Designing a nanobody against a glutaredoxin domain

The surface this nanobody covers is a mostly helical patch of a glutaredoxin domain-containing protein from Pseudomonadota. Leucines lie there among charged side chains, and loop and strand residues complete the site.

Target sequence: MKTAVVYRMVKPDHVCPFGLKALDLLERNGYQVEDKHLTNDAETQALKDKLNVKTTPQIFIDGERIGGYDDLQAFFWQRGF

Starting nanobody: EVQLLESGGGEVQPGGSLRLSCAASGFTVGIAIMSWYRQAPGKQREWVSVIFYRGRIEYAESVKGRFTISRDNAKNTLYLQMSSLRAEDTAVYYCAKYDDGPDDSDSDYWGQGTLVTVKP

Predicted structure:
Amino acid sequence: MKTAVVYRMVKPDHVCPFGLKALDLLERNGYQVEDKHLTNDAETQALKDKLNVKTTPQIFIDGERIGGYDDLQAFFWQRGF
Amino acid sequence: EVQLLESGGGEVQPGGSLRLSCAASGFTVGIAIMSWYRQAPGKQREWVSVIFYRGRIEYAESVKGRFTISRDNAKNTLYLQMSSLRAEDTAVYYCAKYDDGPDDSDSDYWGQGTLVTVKP
Repeated sequence: MKTAVVYRMVKPDHVCPFGLKALDLLERNGYQVEDKHLTNDAETQALKDKLNVKTTPQIFIDGERIGGYDDLQAFFWQRGF
Repeated sequence: EVQLLESGGGEVQPGGSLRLSCAASGFTVGIAIMSWYRQAPGKQREWVSVIFYRGRIEYAESVKGRFTISRDNAKNTLYLQMSSLRAEDTAVYYCAKYDDGPDDSDSDYWGQGTLVTVKP
């Protein structure tokens, strides 16, 4: 069973398009995703500070941080696509 | 060429129901990330709902429990069933397809919209 964690922005009336794309890419590749919502700017900034990153979403596979959506695409490309 | 054509908008009383359709061409609805957005006069466009390739569905908090997104792959059509409509639901509703490209450009596709008016 393949598992991943995604941190992405989901506000009451706004959703991050890259967060949607990351979640969808993982599910298309057979991952069971733990989907963690960042519901406001304070939570989002706290995550960015904790991980020392500038953007969301942030993806973890098997406990290791892959990065954002571009990094996730590269992760799958390197696996022989 | 990707085309999205929304329909089903109209005037409705508070508490009423309406079903919006989005006829798609140039791609297969069933394998895309599809969503509904809306824009009230003088306001920014806001997200309403999304359906993912594998059938996962999400809703904005303001419509949860009242709106239902669905698709009919045989007709290549996305739907939004709206119920318990309120004045604040008055808006132009847009169907959207997310491009699966690698960057953050606005290459996503949008329809022309269909107007929903909930009368006071």

Every complex described here is a computed model, and every binding outcome is a prediction drawn from those models. Residues are numbered sequentially along each chain, without an antibody numbering scheme. All replacements are in the binder, and each variant is made from and compared with the reference, the best design so far.

1. Q: What happens on changing phenylalanine 52 to lysine in CDR2? A: The variant underperforms in silico, so the starting design remains the reference. Phe52 rests against target Leu20, Leu23 and Asp24, whereas the lysine variant has no reliably modelled binding position. A flexible, charged side chain is probably a poor cover for two leucines.

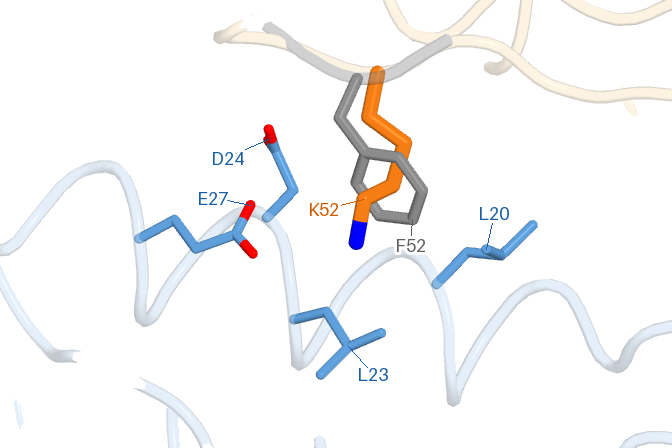
Phenylalanine 52 to lysine, with the old side chain gray, the new one orange, and target Leu20, Leu23, Asp24 and Glu27 blue. Only one of the repeated predictions is pictured each time, with dashes for its possible hydrogen bonds; some don't hold up in repeat predictions, and the text doesn't count them.

2. Q: What about isoleucine 33 to valine in CDR1, with aspartate 99 to glutamate and aspartate 104 to tyrosine in CDR3? A: This combination underperforms in silico and is dropped. In the reference, Ile33 meets target Lys21 and Asp24, Asp99 has a backbone hydrogen bond with target Lys21, and Asp104 lies against target Phe18. The variant's placement is uncertain, and no single replacement can be blamed.

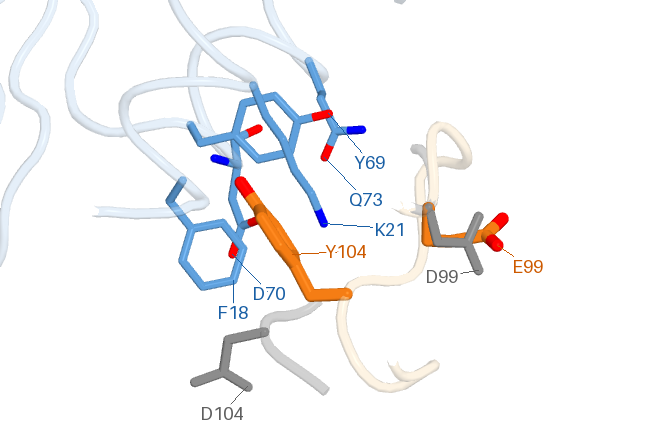
Aspartate 104 to tyrosine and aspartate 99 to glutamate, overlaid on the earlier pose near target Phe18, Lys21 and Tyr69.

3. Q: How do valine 50 to arginine and arginine 56 to asparagine in CDR2 fare with tyrosine 98 to leucine in CDR3? A: They underperform by a wide margin in silico and are discarded. Binder Val50 and Tyr98 cover target Leu20, while Arg56 forms salt bridges with target Glu27 and Asp35. No dependable complex emerges for the variant. Putting charge beside the leucine and removing the bridges could both contribute.

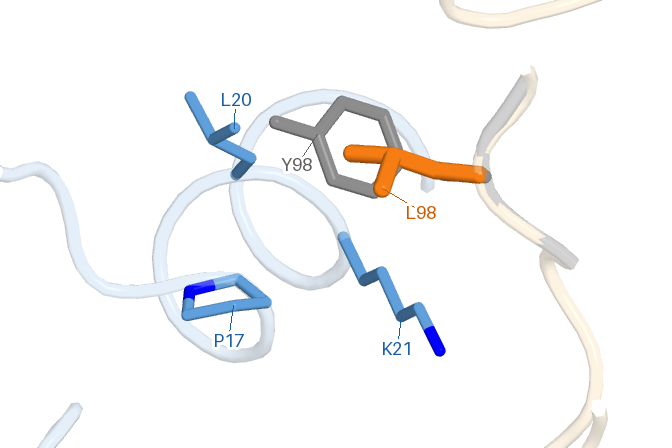
Tyrosine 98 to leucine, overlaid on the earlier pose near target Pro17, Leu20 and Lys21.

4. Q: What follows from phenylalanine 52 to tyrosine and arginine 54 to glycine in CDR2, plus aspartate 108 to tyrosine in CDR3? A: In silico the variant underperforms, and the reference stays. Binder Arg54 and Asp108 only graze target Glu27 and Lys21, respectively, while Phe52 covers the leucines. An added hydroxyl there or a loop loosened by glycine might hurt, but the new arrangement is too uncertain to tell.

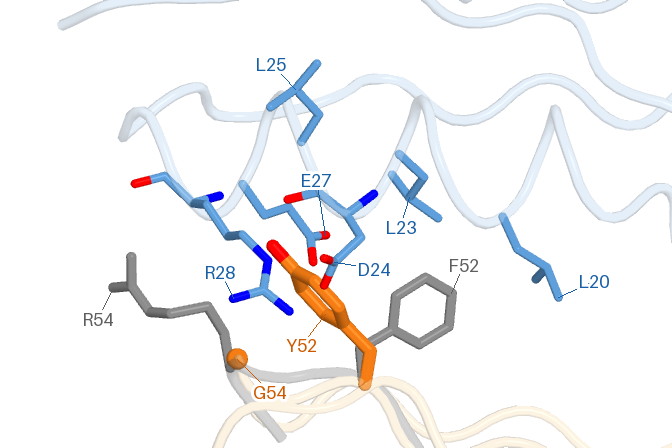
Phenylalanine 52 to tyrosine and arginine 54 to glycine, overlaid on the earlier pose near target Leu20, Leu23, Asp24 and Glu27.

5. Q: What about isoleucine 33 to leucine in CDR1, with proline 102 to threonine and aspartate 103 to proline in CDR3? A: This variant greatly outperforms the start in silico and becomes the reference. Leu33 keeps the contacts with target Lys21 and Asp24 and also reaches Leu20. Pro103 settles against target Trp77, whereas Asp103 only brushed target Phe18. Thr102 gives up faint contacts with target Asp70 and Gln73. In the framework, binder Ala60, Glu61 and Ser62 gain contacts with the target's Pro12–Asp13 loop as Glu46 loses its packing there. Binder Asp99 also loses its backbone hydrogen bond with target Lys21. Better nonpolar packing is a plausible cause, though the three replacements cannot be credited separately.

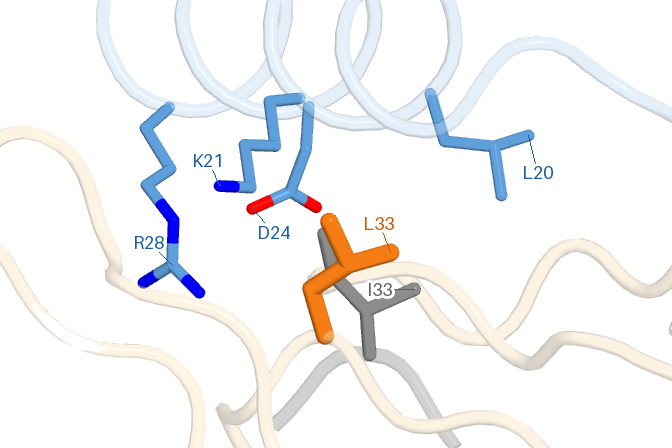
Isoleucine 33 to leucine, with target Leu20, Lys21, Asp24 and Arg28.

6. Q: What does serine 107 to lysine do in CDR3? A: It roughly matches the reference in silico and is not kept. Neither side chain makes lasting contact with the target, which probably explains why the added charge matters little.

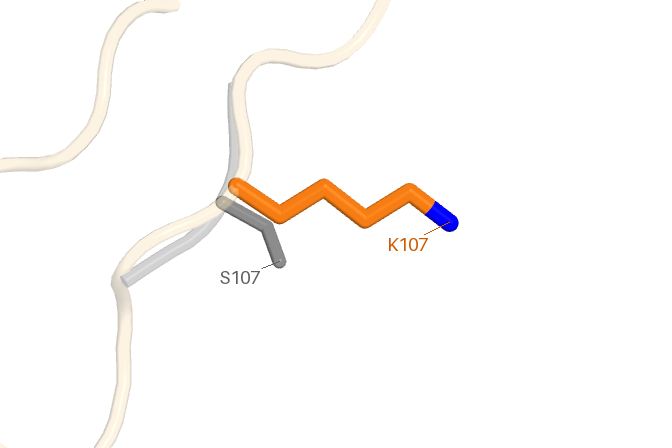
Serine 107 to lysine, with no target residue near enough to draw.

7. Q: How does arginine 54 to threonine fare in CDR2? A: It outperforms the reference in silico and is carried forward. Both side chains merely skim target Glu27, so the contacts do not explain the gain.

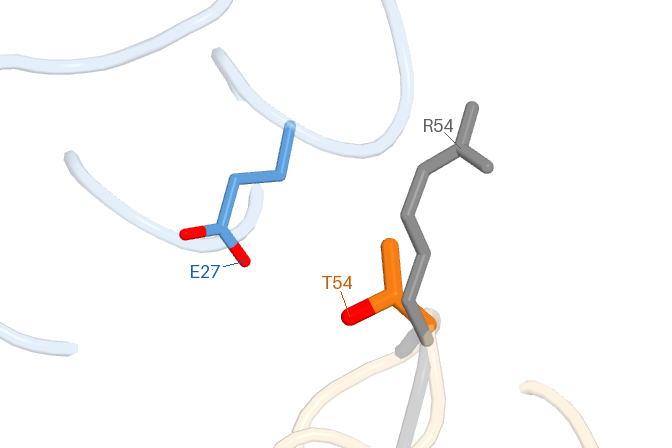
Arginine 54 to threonine, with target Glu27.

8. Q: What comes of serine 35 to glycine in CDR1, with tyrosine 98 to serine and aspartate 108 to arginine in CDR3? A: The trio underperforms in silico and is set aside. Tyr98 covers target Leu20 and Lys21, but serine scarcely reaches the lysine. Asp108, by now in a salt bridge with target Lys21, gives way to an arginine lying against target Pro17. Gly35 loses a faint touch on target Leu20. Binder Thr54 gains packing against target Glu27, while links to target Tyr69 and Trp77 disappear. Reduced cover and charge pairing around Leu20 and Lys21 may explain the decline.

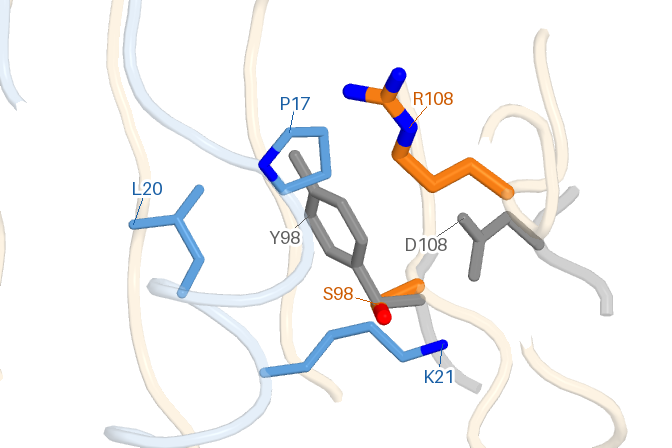
Tyrosine 98 to serine and aspartate 108 to arginine, with target Pro17, Leu20 and Lys21.

9. Q: What about phenylalanine 52 to glutamine and threonine 54 to isoleucine in CDR2, with aspartate 99 to tyrosine in CDR3? A: The variant underperforms heavily in silico, leaving the reference unchanged. Of the three target residues under Phe52, glutamine retains only Leu23. Tyr99 loses the aspartate's salt bridge to target Lys21 and hydrogen bond to target Tyr69, and Pro103 leaves target Trp77. New packing of Ile54 against target Glu27, and of framework Trp47 against target His14, apparently cannot compensate.

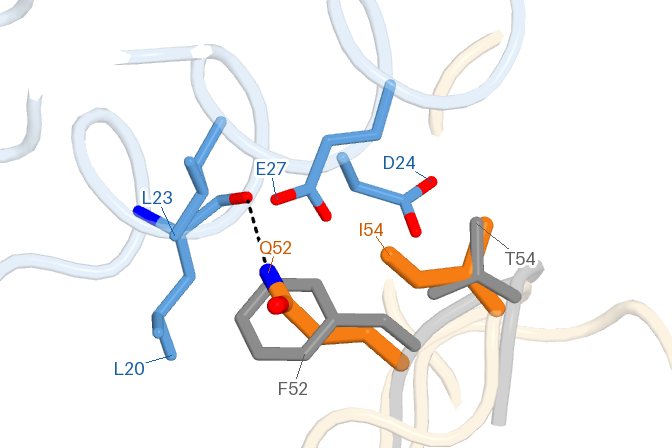
Phenylalanine 52 to glutamine and threonine 54 to isoleucine, with target Leu20, Leu23, Asp24 and Glu27.

10. Q: How do leucine 33 to arginine, phenylalanine 52 to asparagine and aspartate 99 to glutamate fare, one in each CDR? A: Together they severely underperform in silico and are discarded. Binder Leu33 and Phe52 share target Leu20 and Asp24, while Asp99 pairs with target Lys21. The variant cannot be placed with confidence, plausibly because two hydrophobic partners of Leu20 turn polar at once.

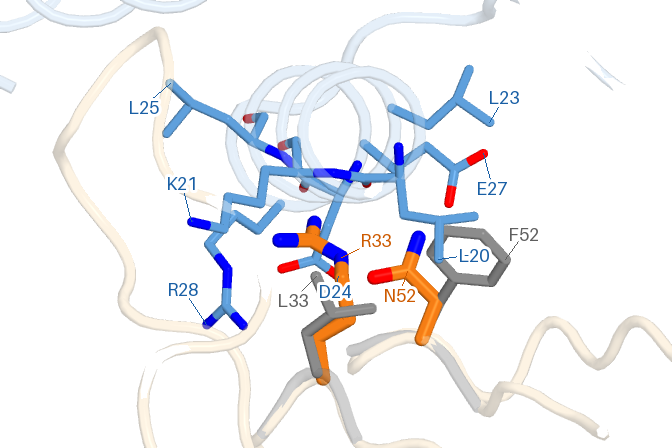
Leucine 33 to arginine and phenylalanine 52 to asparagine, overlaid on the earlier pose near target Leu20, Lys21, Leu23 and Asp24.

11. Q: What follows from isoleucine 31 to serine in CDR1, tyrosine 53 to glutamine in CDR2 and threonine 102 to proline in CDR3? A: The result is about level in silico, and the reference stands. Gln53 preserves the tyrosine's backbone hydrogen bond with target Asp24 and its packing against target Arg28, suggesting that the ring is dispensable. Ser31 loses a backbone hydrogen bond with that arginine, and position 102 still grazes target Gln73. Links to target Tyr69 and Trp77 also go, without evident net cost.

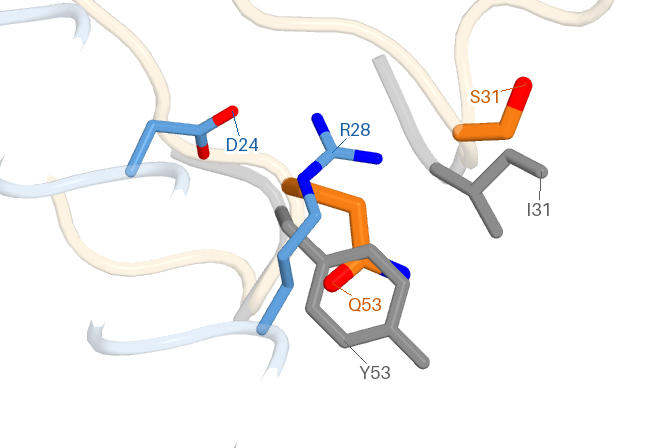
Tyrosine 53 to glutamine and isoleucine 31 to serine, with target Asp24 and Arg28.

12. Q: What does tyrosine 53 to arginine do alone? A: In silico it underperforms sharply and is dropped. Arg53 still lies against target Arg28, but the backbone hydrogen bond with target Asp24 is gone and two positive charges now sit together. Since neutral glutamine is tolerated here, repulsion and the lost bond are likely causes.

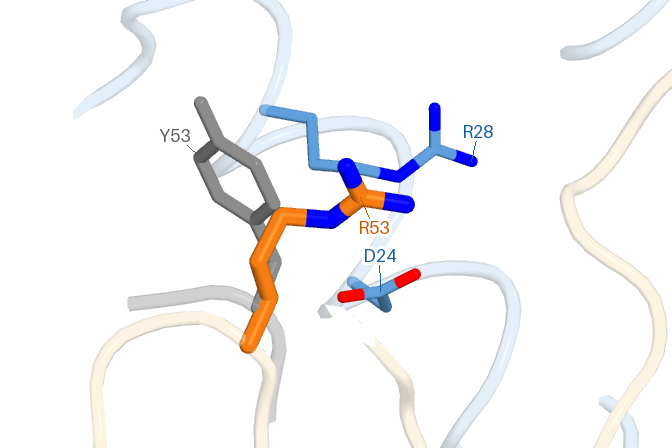
Tyrosine 53 to arginine, with target Asp24 and Arg28.

13. Q: What about leucine 33 to valine and serine 35 to glutamine in CDR1, with valine 50 to isoleucine in CDR2? A: This set greatly underperforms in silico and is not kept. All three original residues meet target Leu20, Ser35 only lightly, and the variant has no trustworthy placement. Shortening one side chain while enlarging two may spoil the fit around that leucine.

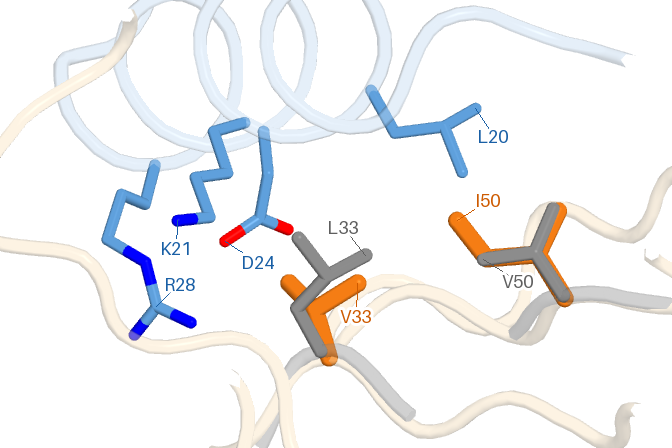
Leucine 33 to valine and valine 50 to isoleucine, overlaid on the earlier pose near target Leu20, Lys21, Asp24 and Arg28.

14. Q: What comes of leucine 33 to tyrosine in CDR1, glutamate 58 to methionine in CDR2 and serine 105 to asparagine in CDR3? A: By a large margin, the variant underperforms in silico and is discarded. The binder sits differently: Tyr33 meets target Pro17 and hydrogen bonds to Lys21, leaving Leu20 and Asp24 to binder Met58. Glu58's salt bridge with target Arg8 is lost, and position 105 shifts its light touch from target Gln73 to His14. Added bulk at 33 or the missing bridge could drive the rearrangement.

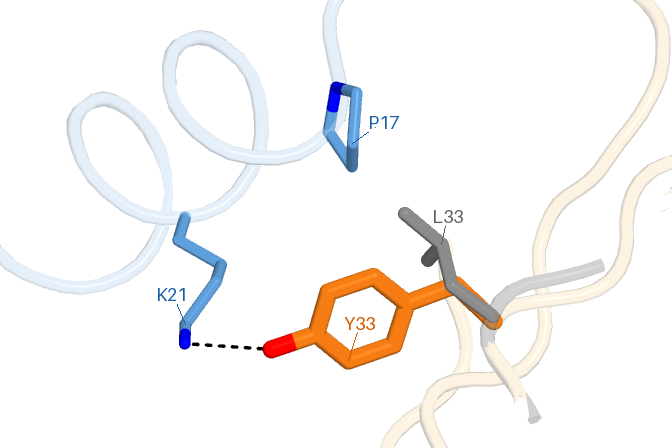
Leucine 33 to tyrosine near target Pro17 and Lys21, with the old binder overlaid on the new pose.

15. Q: How does arginine 56 to lysine fare in CDR2? A: It performs much like the reference in silico and is not adopted. Either residue forms a salt bridge with target Glu27, so a positive charge on a long side chain seems sufficient. Framework Trp47 gains contact with target His14, without apparent benefit.

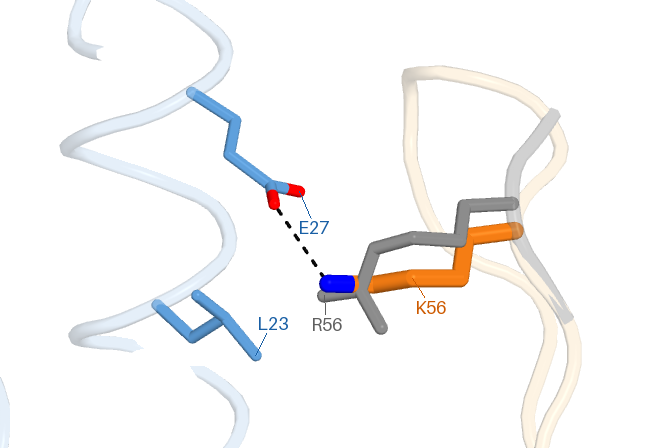
Arginine 56 to lysine, with target Leu23 and Glu27.

16. Q: What does aspartate 104 to glutamate do in CDR3? A: Little changes in silico, so the reference remains. Asp104 has no persistent target contact, and the longer glutamate only brushes target Trp77, probably too lightly to matter.

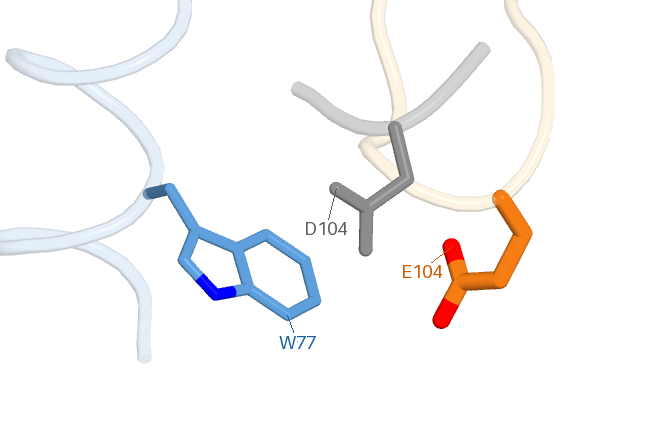
Aspartate 104 to glutamate near target Trp77, with the old binder overlaid on the new pose.

17. Q: What about aspartate 99 to tryptophan in CDR3? A: The variant roughly ties in silico and is not retained. Asp99's salt bridge to target Lys21 and hydrogen bond to target Tyr69 give way to ring packing against Tyr69 and Gln73. Either the exchange is even or this position contributes little.

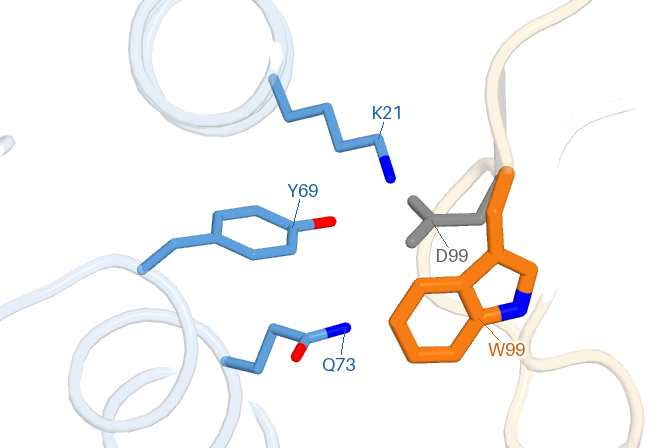
Aspartate 99 to tryptophan, with target Lys21, Tyr69 and Gln73.

18. Q: How does aspartate 99 to tyrosine fare alone? A: In silico it is on a par with the reference, which stays. Tyr99 only grazes target Lys21, both polar bonds vanish, and binder Pro103 leaves target Trp77. These contacts therefore look dispensable. The large drop in variant 9 more likely involves its replacements at 52 and 54.

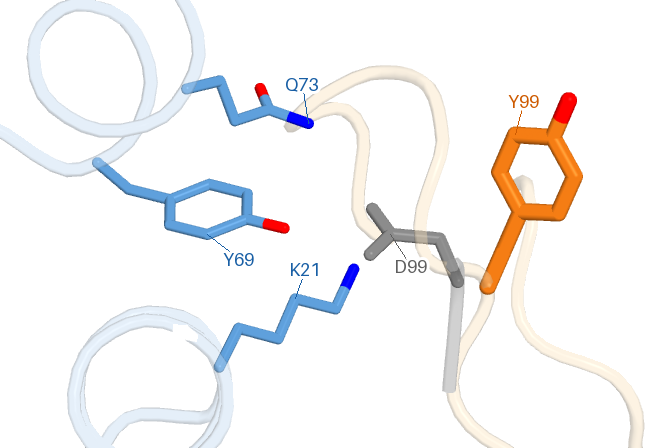
Aspartate 99 to tyrosine, with target Lys21, Tyr69 and Gln73.

The best design overall is variant 7, which far outperforms the start in silico and has a confidently predicted interface. It carries isoleucine 33 to leucine, arginine 54 to threonine, proline 102 to threonine and aspartate 103 to proline.

Final nanobody: EVQLLESGGGEVQPGGSLRLSCAASGFTVGIALMSWYRQAPGKQREWVSVIFYTGRIEYAESVKGRFTISRDNAKNTLYLQMSSLRAEDTAVYYCAKYDDGTPDSDSDYWGQGTLVTVKP

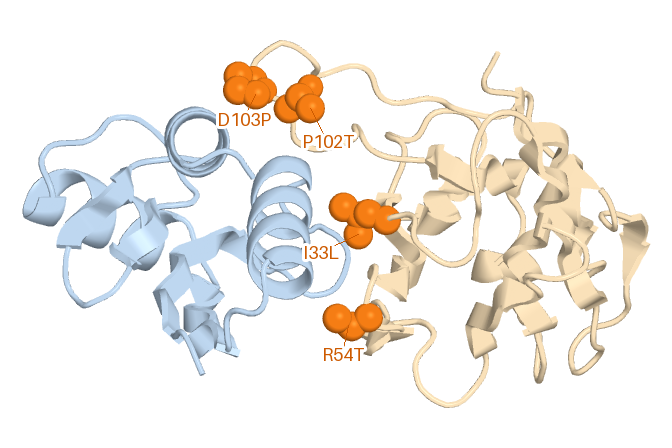
The whole final complex, with the target pale blue, the binder pale orange and side chains that differ from the start as orange spheres.

For this target, the predictions favor a close-fitting hydrophobic cover over Leu20 and its helical neighbors, supplied by binder Leu33, Val50, Phe52 and Tyr98. Of these, only Phe52 is tested alone. Around that core, the favored design pairs opposite charges: arginine or lysine at 56 with target Glu27, Glu58 with target Arg8, and Asp108 with target Lys21. The predictions also favor a neutral residue at 53 that preserves the backbone hydrogen bond with target Asp24, and threonine over arginine at 54. Binder positions 99, 104 and 107 tolerate the single replacements tried. The changes to avoid, according to these models, are a positive charge facing target Arg28, charged or small polar residues in the hydrophobic cover, and combinations that crowd or hollow out the fit around target Leu20.